Mutating a nanobody against the ribonuclease E inhibitor RraB

Target, RraB from Bacteroidota: MSQYITKESNNENIVEQKEMNGHTFSILIDKRYKEFEEVQLDFYFYSDDPVKLEKLAENLSSKGYEMDVVEESSSENEFVLDGTSIAINLSIENLNKWTTEMCNLGLSHDCEFSGWELEI

Starting nanobody: QVQLQESGGGLVQAGGSLRLSCAASGHTSSLQPMGWFRQAPGKEREFVGAIILAIDLVSYADSVKDRFTISRDNAKNTVYLEMNNLKPEDTAVYYCAARDLLLAALYRPDRYDYWGQGTQVTVSS

Predicted complex (target, then binder):
Amino acid sequence: MSQYITKESNNENIVEQKEMNGHTFSILIDKRYKEFEEVQLDFYFYSDDPVKLEKLAENLSSKGYEMDVVEESSSENEFVLDGTSIAINLSIENLNKWTTEMCNLGLSHDCEFSGWELEI
Amino acid sequence: QVQLQESGGGLVQAGGSLRLSCAASGHTSSLQPMGWFRQAPGKEREFVGAIILAIDLVSYADSVKDRFTISRDNAKNTVYLEMNNLKPEDTAVYYCAARDLLLAALYRPDRYDYWGQGTQVTVSS
């Protein structure tokens, strides 16, 4: 089974995700949300093997996350898993902590945490 | 419903410049990225760059960084892709895309719901 991501690429992703969180958090607070409001985020994982994503989905479901079925992505030999988080108390600290945890959980399953979205 | 229309494609010599436009119409107030993708014959659609409109934050693919610039008209729902120092490998159909949610995953084409029909860019040697 080939390796989809590495510890090094995961470290880079954590940095990039946190940088983006700084920007998106400011948009959320400016538009529709209040700091410390509880929110649920829709999020995405990608991998090259649906079994890796299915095992990750089982892990996340056991923690109370709402998980969709694994689907093919628009890229050849790539698969995607969507989910909705448990309640997160909205602060930049909590968002970054959650993002880091998701990246590291993905690494342990050879899956890339690709980001999140929220209605504004 | 959101509609996207690209324009500005054409034939240009290597080293030349071209500016693409993407006009958005319909329910555009919640679009929070607009991005550019391209597809060369026999290849998968690839990320070129995107802008988060609320804060004018721009991200680029490494292959076009320093040569391409994304901007927008403050008064309009129009995004631009300025392409400089064009190379034959930039030849592709260029697509505009958008999402009506705050999307943090800018480079994944799967994450965009609205797509234009594309505009051809051809760079001759």

The target site combines a helical face carrying Met20, His23, Thr24, Ile27 and Leu28 with strands bearing Tyr44, Tyr46, Trp116 and several acidic residues. The binder's CDR2 loop meets the helix, while CDR3 spans both surfaces. Numbering runs sequentially along each chain, without an antibody scheme, and all mutations are in the binder. Every structure and outcome here is computed, not measured.

1. Q: Are alanine 54 to arginine and alanine 104 to isoleucine together positive, negative or null for affinity? A: Negative, by prediction. Arg54 trades contact with target Ile27 for a salt bridge to Asp30, but sits near the target's like-charged Lys31. Ile104 adds packing yet loses the backbone hydrogen bond to target Trp116. The starting design remains the running best.

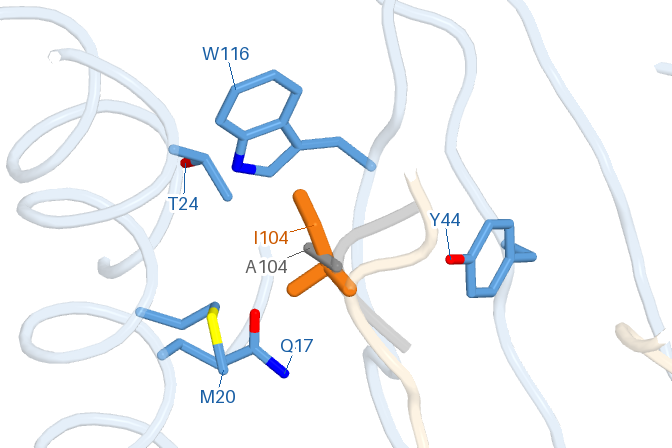
Alanine 104 to isoleucine near target Met20, Thr24 and Trp116, with the old side chain gray, the new orange and target residues blue. In every panel, a dashed line is a polar contact in that particular model; the text follows the consensus of the predictions, so the two can differ.

2. Q: Does the variant with leucine 101 to isoleucine, leucine 102 to tyrosine and leucine 106 to isoleucine lose affinity? A: Yes, predicted affinity falls. Leu102 nestles among target Thr24, Ile27, Leu28 and Ile120 and pairs backbones with Leu118. Tyr102 contacts only target Glu117, suggesting that its larger, more polar side chain fits this hydrophobic patch poorly.

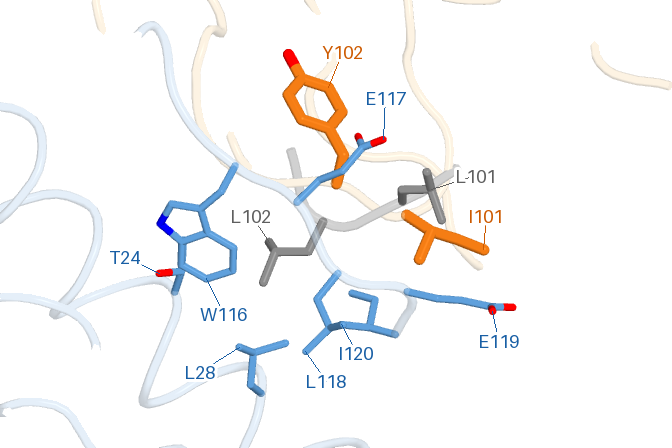
Leucine 102 to tyrosine and leucine 101 to isoleucine, near target Leu28 and Glu117.

3. Q: Would leucine 57 to arginine, leucine 102 to asparagine and aspartate 110 to leucine be a step backward? A: Yes, modelled binding worsens greatly. No reliable placement emerges, so the new contacts are unknown. Plausibly, polar replacements for two leucines suit the target helix badly, while Leu110 cannot supply aspartate's hydrogen bond to target Tyr46.

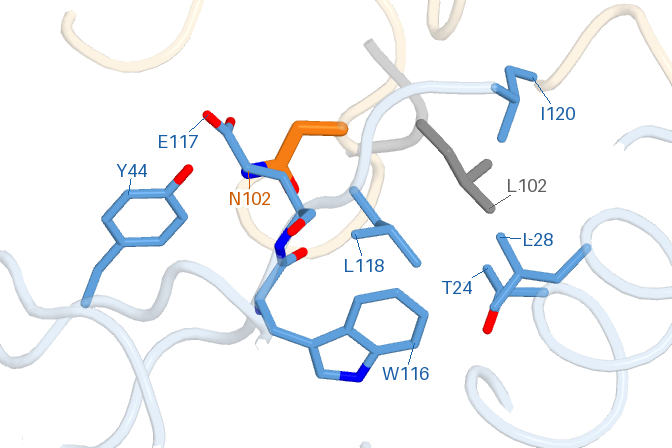
Leucine 102 to asparagine, overlaid on the earlier design's pose, near target Thr24, Leu28 and Ile120.

4. Q: Is this binder improved by arginine 99 to lysine and tyrosine 107 to isoleucine? A: It appears not; predicted binding hardly changes. Lys99 preserves the salt bridge to target Glu117. Ile107 gives up a hydrogen bond to target Glu112, which therefore seems dispensable here. Neither mutation is kept.

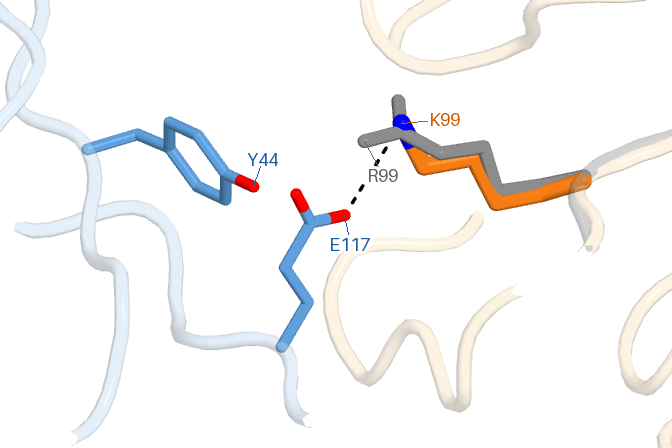
Arginine 99 to lysine beside target Tyr44 and Glu117.

5. Q: Do leucine 101 to tyrosine and arginine 111 to phenylalanine damage the interface? A: Yes, binding is expected to suffer. Phe111 lies against target Tyr44 and Tyr46 but lacks arginine's hydrogen bond to Tyr46 and salt bridge to Asp82. Aromatic packing may be a poor substitute, though Tyr101 also loses contact with target Glu117.

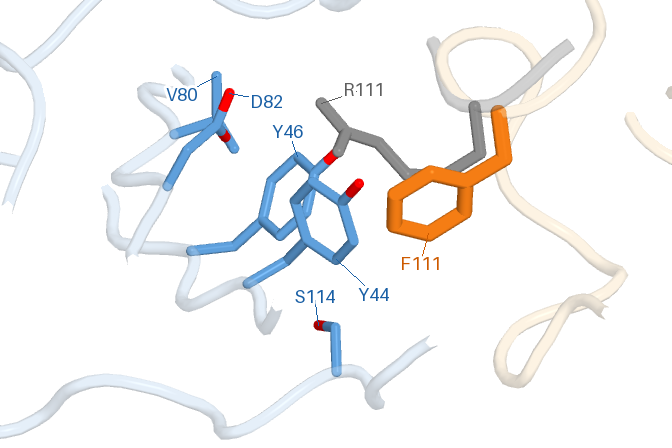
Arginine 111 to phenylalanine near target Tyr44, Tyr46 and Asp82.

6. Q: What is the expected effect of leucine 101 to arginine and aspartate 110 to valine? A: They are expected to diminish binding sharply. Arg101 gains salt bridges to target Asp42 and Glu117. Val110, however, loses the hydrogen bond to target Tyr46 and only grazes that residue and Ser74. This loss may outweigh the new charge pairs.

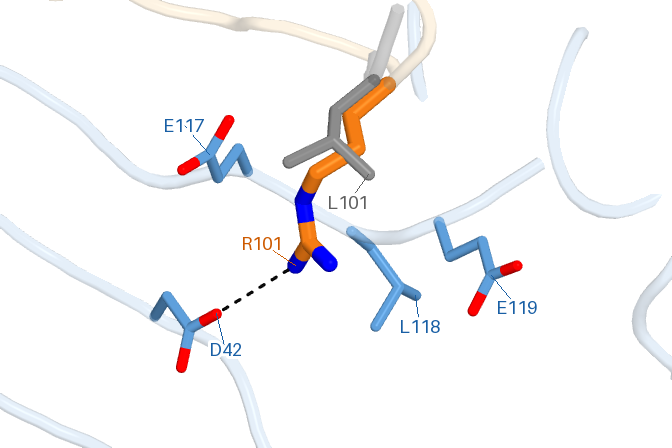
Leucine 101 to arginine near target Asp42 and Glu117.

7. Q: How do alanine 54 to glycine, leucine 57 to tyrosine and leucine 101 to valine rate for affinity? A: Positive, by prediction. Gly54 lets go of target Ile27, Tyr57 keeps leucine's contacts with target Met20 and His23, and Val101 still meets target Glu117 and Glu119. The ring may cover the helix better, but the contacts do not explain the gain. All three mutations enter the running best.

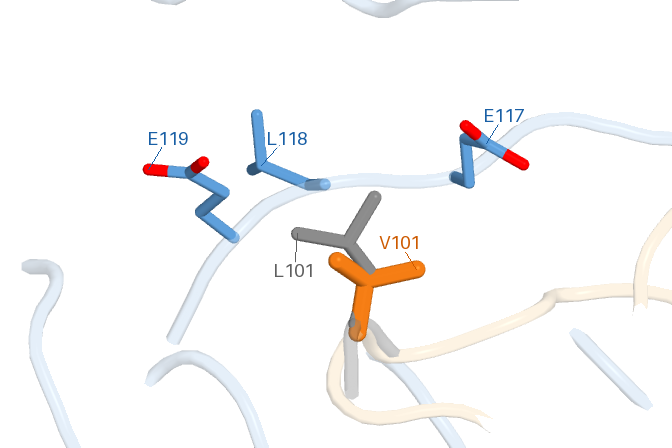
Leucine 101 to valine beside target Glu117, Leu118 and Glu119.

8. Q: Is affinity lost with isoleucine 55 to phenylalanine, arginine 108 to glycine and arginine 111 to tyrosine? A: Yes, a large loss is predicted. The variant cannot be positioned with confidence. Removing both arginines eliminates the partners of target Glu78, Glu112 and Asp82, a likely cause, although Phe55 could also disturb packing at target His23 and Ile27.

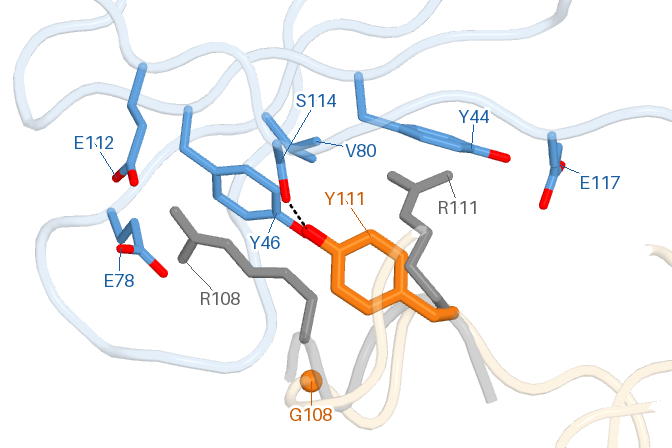
Arginine 111 to tyrosine and arginine 108 to glycine, near target Tyr46, Glu78 and Glu112.

9. Q: Would leucine 103 to isoleucine and tyrosine 107 to phenylalanine set this binder back? A: Yes, computed binding worsens. Lacking a hydroxyl, Phe107 loses hydrogen bonds to target Glu112 and Ser114. Ile103 settles against target Glu117, while binder Leu102 loses its backbone bond to target Leu118. Since step 4 tolerates losing Tyr107, a shifted loop may matter more.

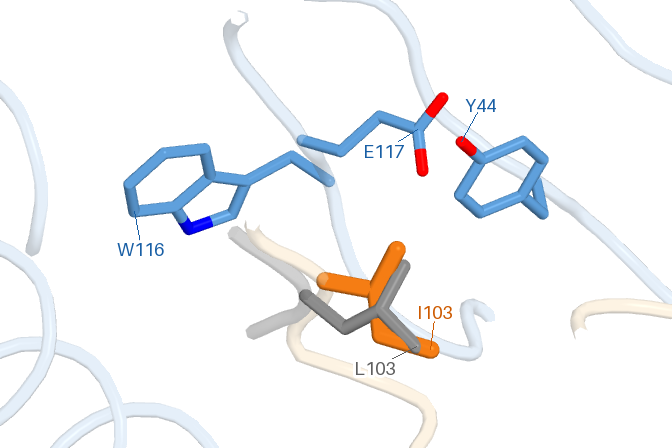
Leucine 103 to isoleucine near target Tyr44, Trp116 and Glu117.

10. Q: Do arginine 99 to serine and alanine 104 to serine improve this binder? A: It appears so; predicted binding strengthens. Ser104 keeps alanine's backbone pairing with target Trp116, and its small hydroxyl adds another hydrogen bond to that backbone. Binder Tyr57 also gains a hydrogen bond to target Glu19. These gains may outweigh losing Arg99's salt bridge to target Glu117. Both mutations join the running best.

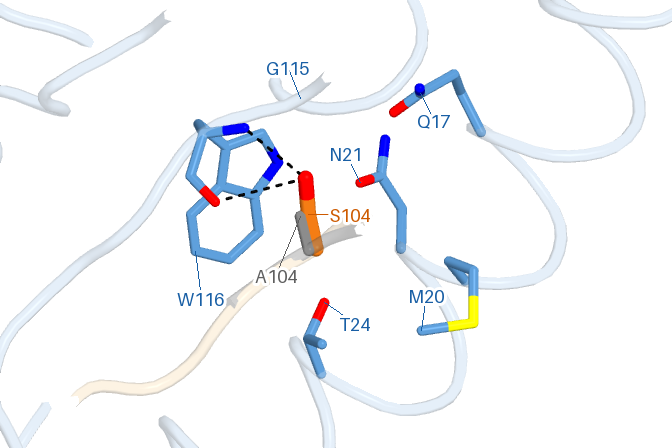
Alanine 104 to serine near target Gly115 and Trp116.

11. Q: Is the interface damaged by leucine 103 to isoleucine and arginine 108 to glutamine? A: Yes, modelled binding suffers. Either residue at 103 contacts target Glu117. Neutral Gln108 still touches target Tyr46 but forfeits salt bridges to Glu78 and Glu112 and a hydrogen bond to Ser114, suggesting that this acidic patch prefers a positive partner.

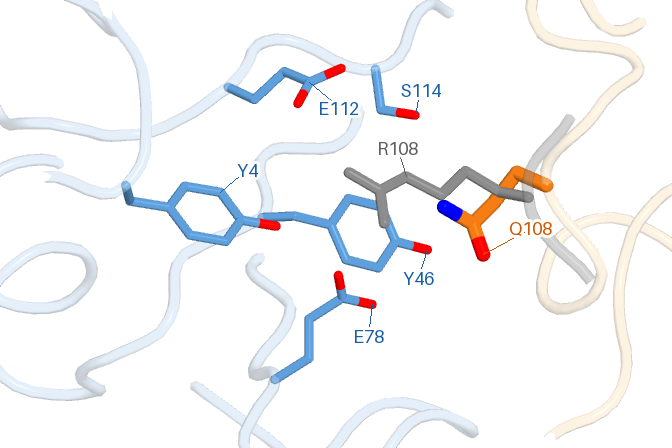
Arginine 108 to glutamine near target Glu78, Glu112 and Ser114.

12. Q: What should tyrosine 57 to phenylalanine, leucine 102 to phenylalanine and tyrosine 107 to leucine do to binding? A: They are expected to weaken it greatly. Replacing the tyrosines removes hydrogen bonds to target Glu19 and Glu112. Phe102 keeps its backbone bond but exchanges target Ile27 and Leu28 for Trp116, perhaps because a flat ring fits the helix less snugly.

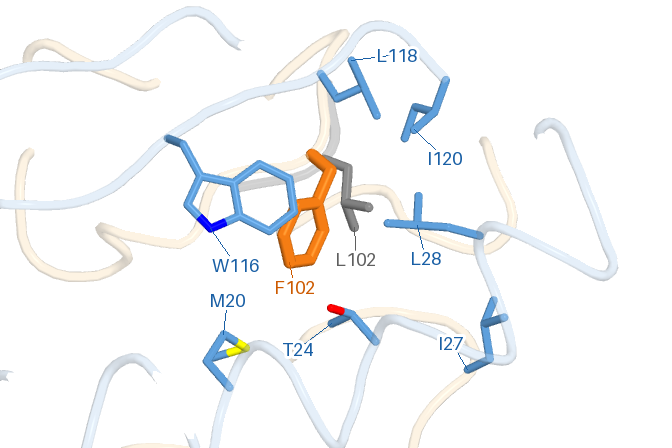
Leucine 102 to phenylalanine near target Ile27, Leu28 and Trp116.

13. Q: Do tyrosine 57 to histidine and serine 104 to tyrosine rate as positive, negative or null? A: Strongly negative, by prediction. His57 loses the bond to target Glu19. Tyr104 gains hydrogen bonds to target Asn21 and Thr24, yet the binder's backbone pairings with target Trp116 and Leu118 both disappear. The bulky ring probably pries the loop off the strand.

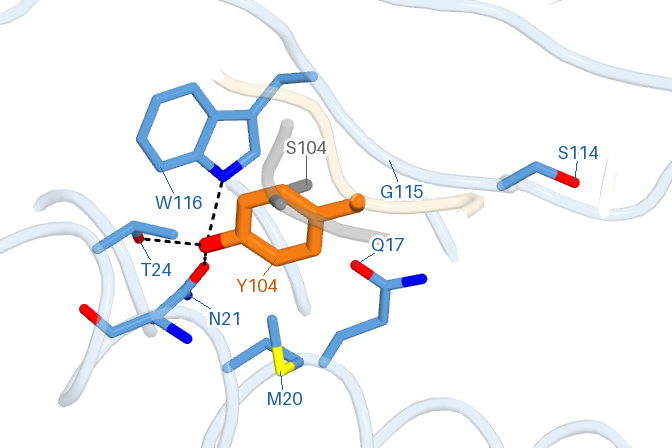
Serine 104 to tyrosine near target Asn21, Thr24 and Trp116.

14. Q: Does the variant with glutamine 32 to valine and alanine 105 to glycine lose affinity? A: No, predicted affinity is roughly preserved. Val32, in CDR1, touches target Ile120 as glutamine does, and either residue at 105 only brushes the target around Ser114 and Gly115. The running best is unchanged.

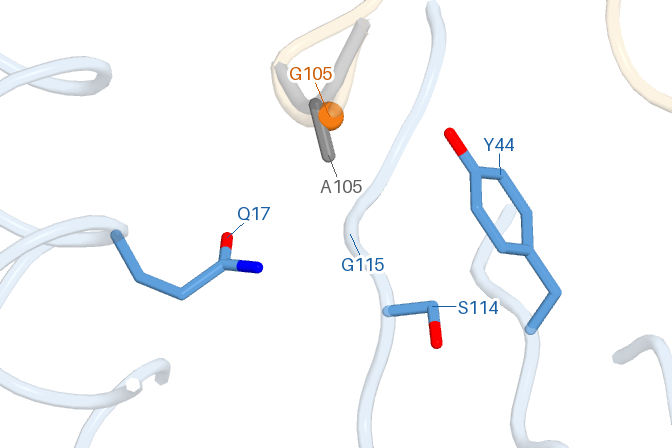
Alanine 105 to glycine near target Ser114 and Gly115.

15. Q: Would valine 101 to methionine, leucine 103 to phenylalanine and serine 104 to phenylalanine be a step backward? A: Yes, computed binding worsens markedly. Met101 extends its contact from target Glu117 to Leu118 and Glu119, and Phe103 moves from target Glu117 to Tyr44. Phe104 bonds through its backbone to target Tyr44 but loses both hydrogen bonds to Trp116, again suggesting too much bulk.

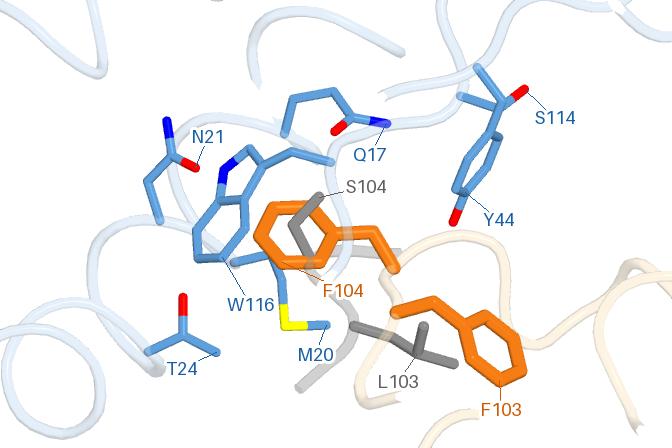
Serine 104 to phenylalanine and leucine 103 to phenylalanine, near target Met20, Tyr44 and Trp116.

16. Q: Is this binder improved by leucine 103 to tyrosine, serine 104 to leucine and arginine 108 to phenylalanine? A: It appears not; predicted binding is far weaker. Tyr103 retains contact with target Glu117, but Leu104 loses hold of target Trp116, and Phe108 offers packing in place of salt bridges. Both losses probably contribute.

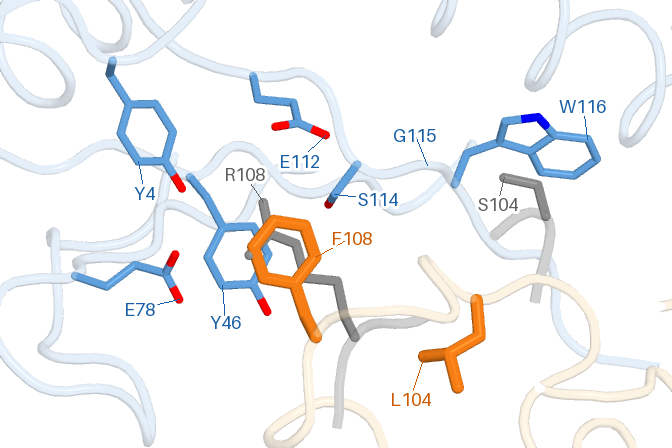
Arginine 108 to phenylalanine and serine 104 to leucine, near target Glu78, Glu112 and Trp116.

17. Q: Do leucine 102 to tryptophan and aspartate 110 to serine damage the interface? A: Yes, binding is expected to suffer severely. Trp102 touches more residues but misses target Ile27, and binder Gln32 and Ile55 lose contacts, possibly through crowding. Ser110 keeps the hydrogen bond to target Tyr46 but drops aspartate's bonds to Ser74.

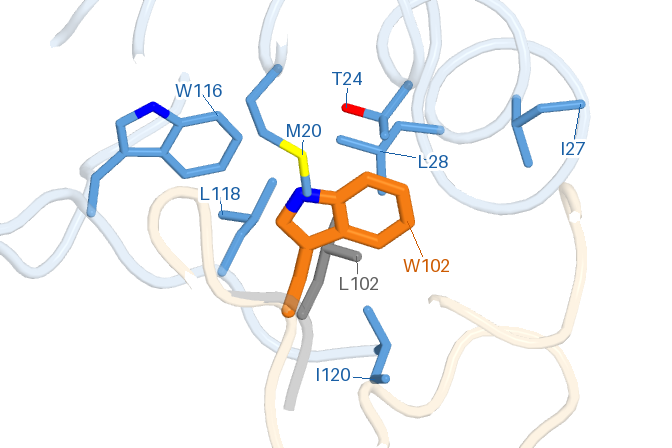
Leucine 102 to tryptophan near target Met20, Ile27, Leu28 and Ile120.

The best design overall comes from step 10 and is predicted to bind far better than the start, with a confidently modelled interface. It carries Gly54, Tyr57, Ser99, Val101 and Ser104.

Final nanobody: QVQLQESGGGLVQAGGSLRLSCAASGHTSSLQPMGWFRQAPGKEREFVGAIILGIDYVSYADSVKDRFTISRDNAKNTVYLEMNNLKPEDTAVYYCAASDVLLSALYRPDRYDYWGQGTQVTVSS

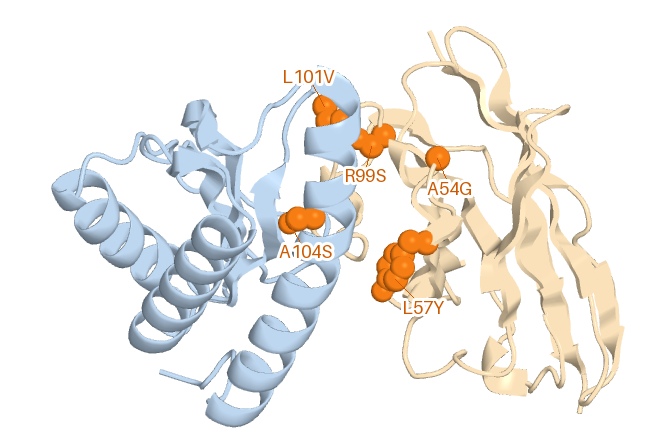
The final complex, with the target pale blue, the binder pale orange and side chains that differ from the start as orange spheres.

The predictions favor a CDR3 whose backbone pairs with target Trp116 and Leu118. That arrangement goes with leucine at binder position 102, fitting the hydrophobic patch, and a small residue at 104, where serine adds a hydrogen bond. They also favor binder Arg108 and Arg111 opposite target Glu78, Glu112 and Asp82, and binder Asp110 bonding to target Tyr46 and Ser74. In CDR2, Ile55 and Tyr57 cover the helix, with the tyrosine reaching target Glu19. Binder positions 32, 99 and 105 appear more tolerant.

The predictions discourage bulky residues at 104, aromatic or polar replacements at 102, and removing the charges at 108, 110 or 111. Extra contacts do not appear to make up for lost backbone pairing. Because every step combines mutations, these preferences for single positions remain inferences.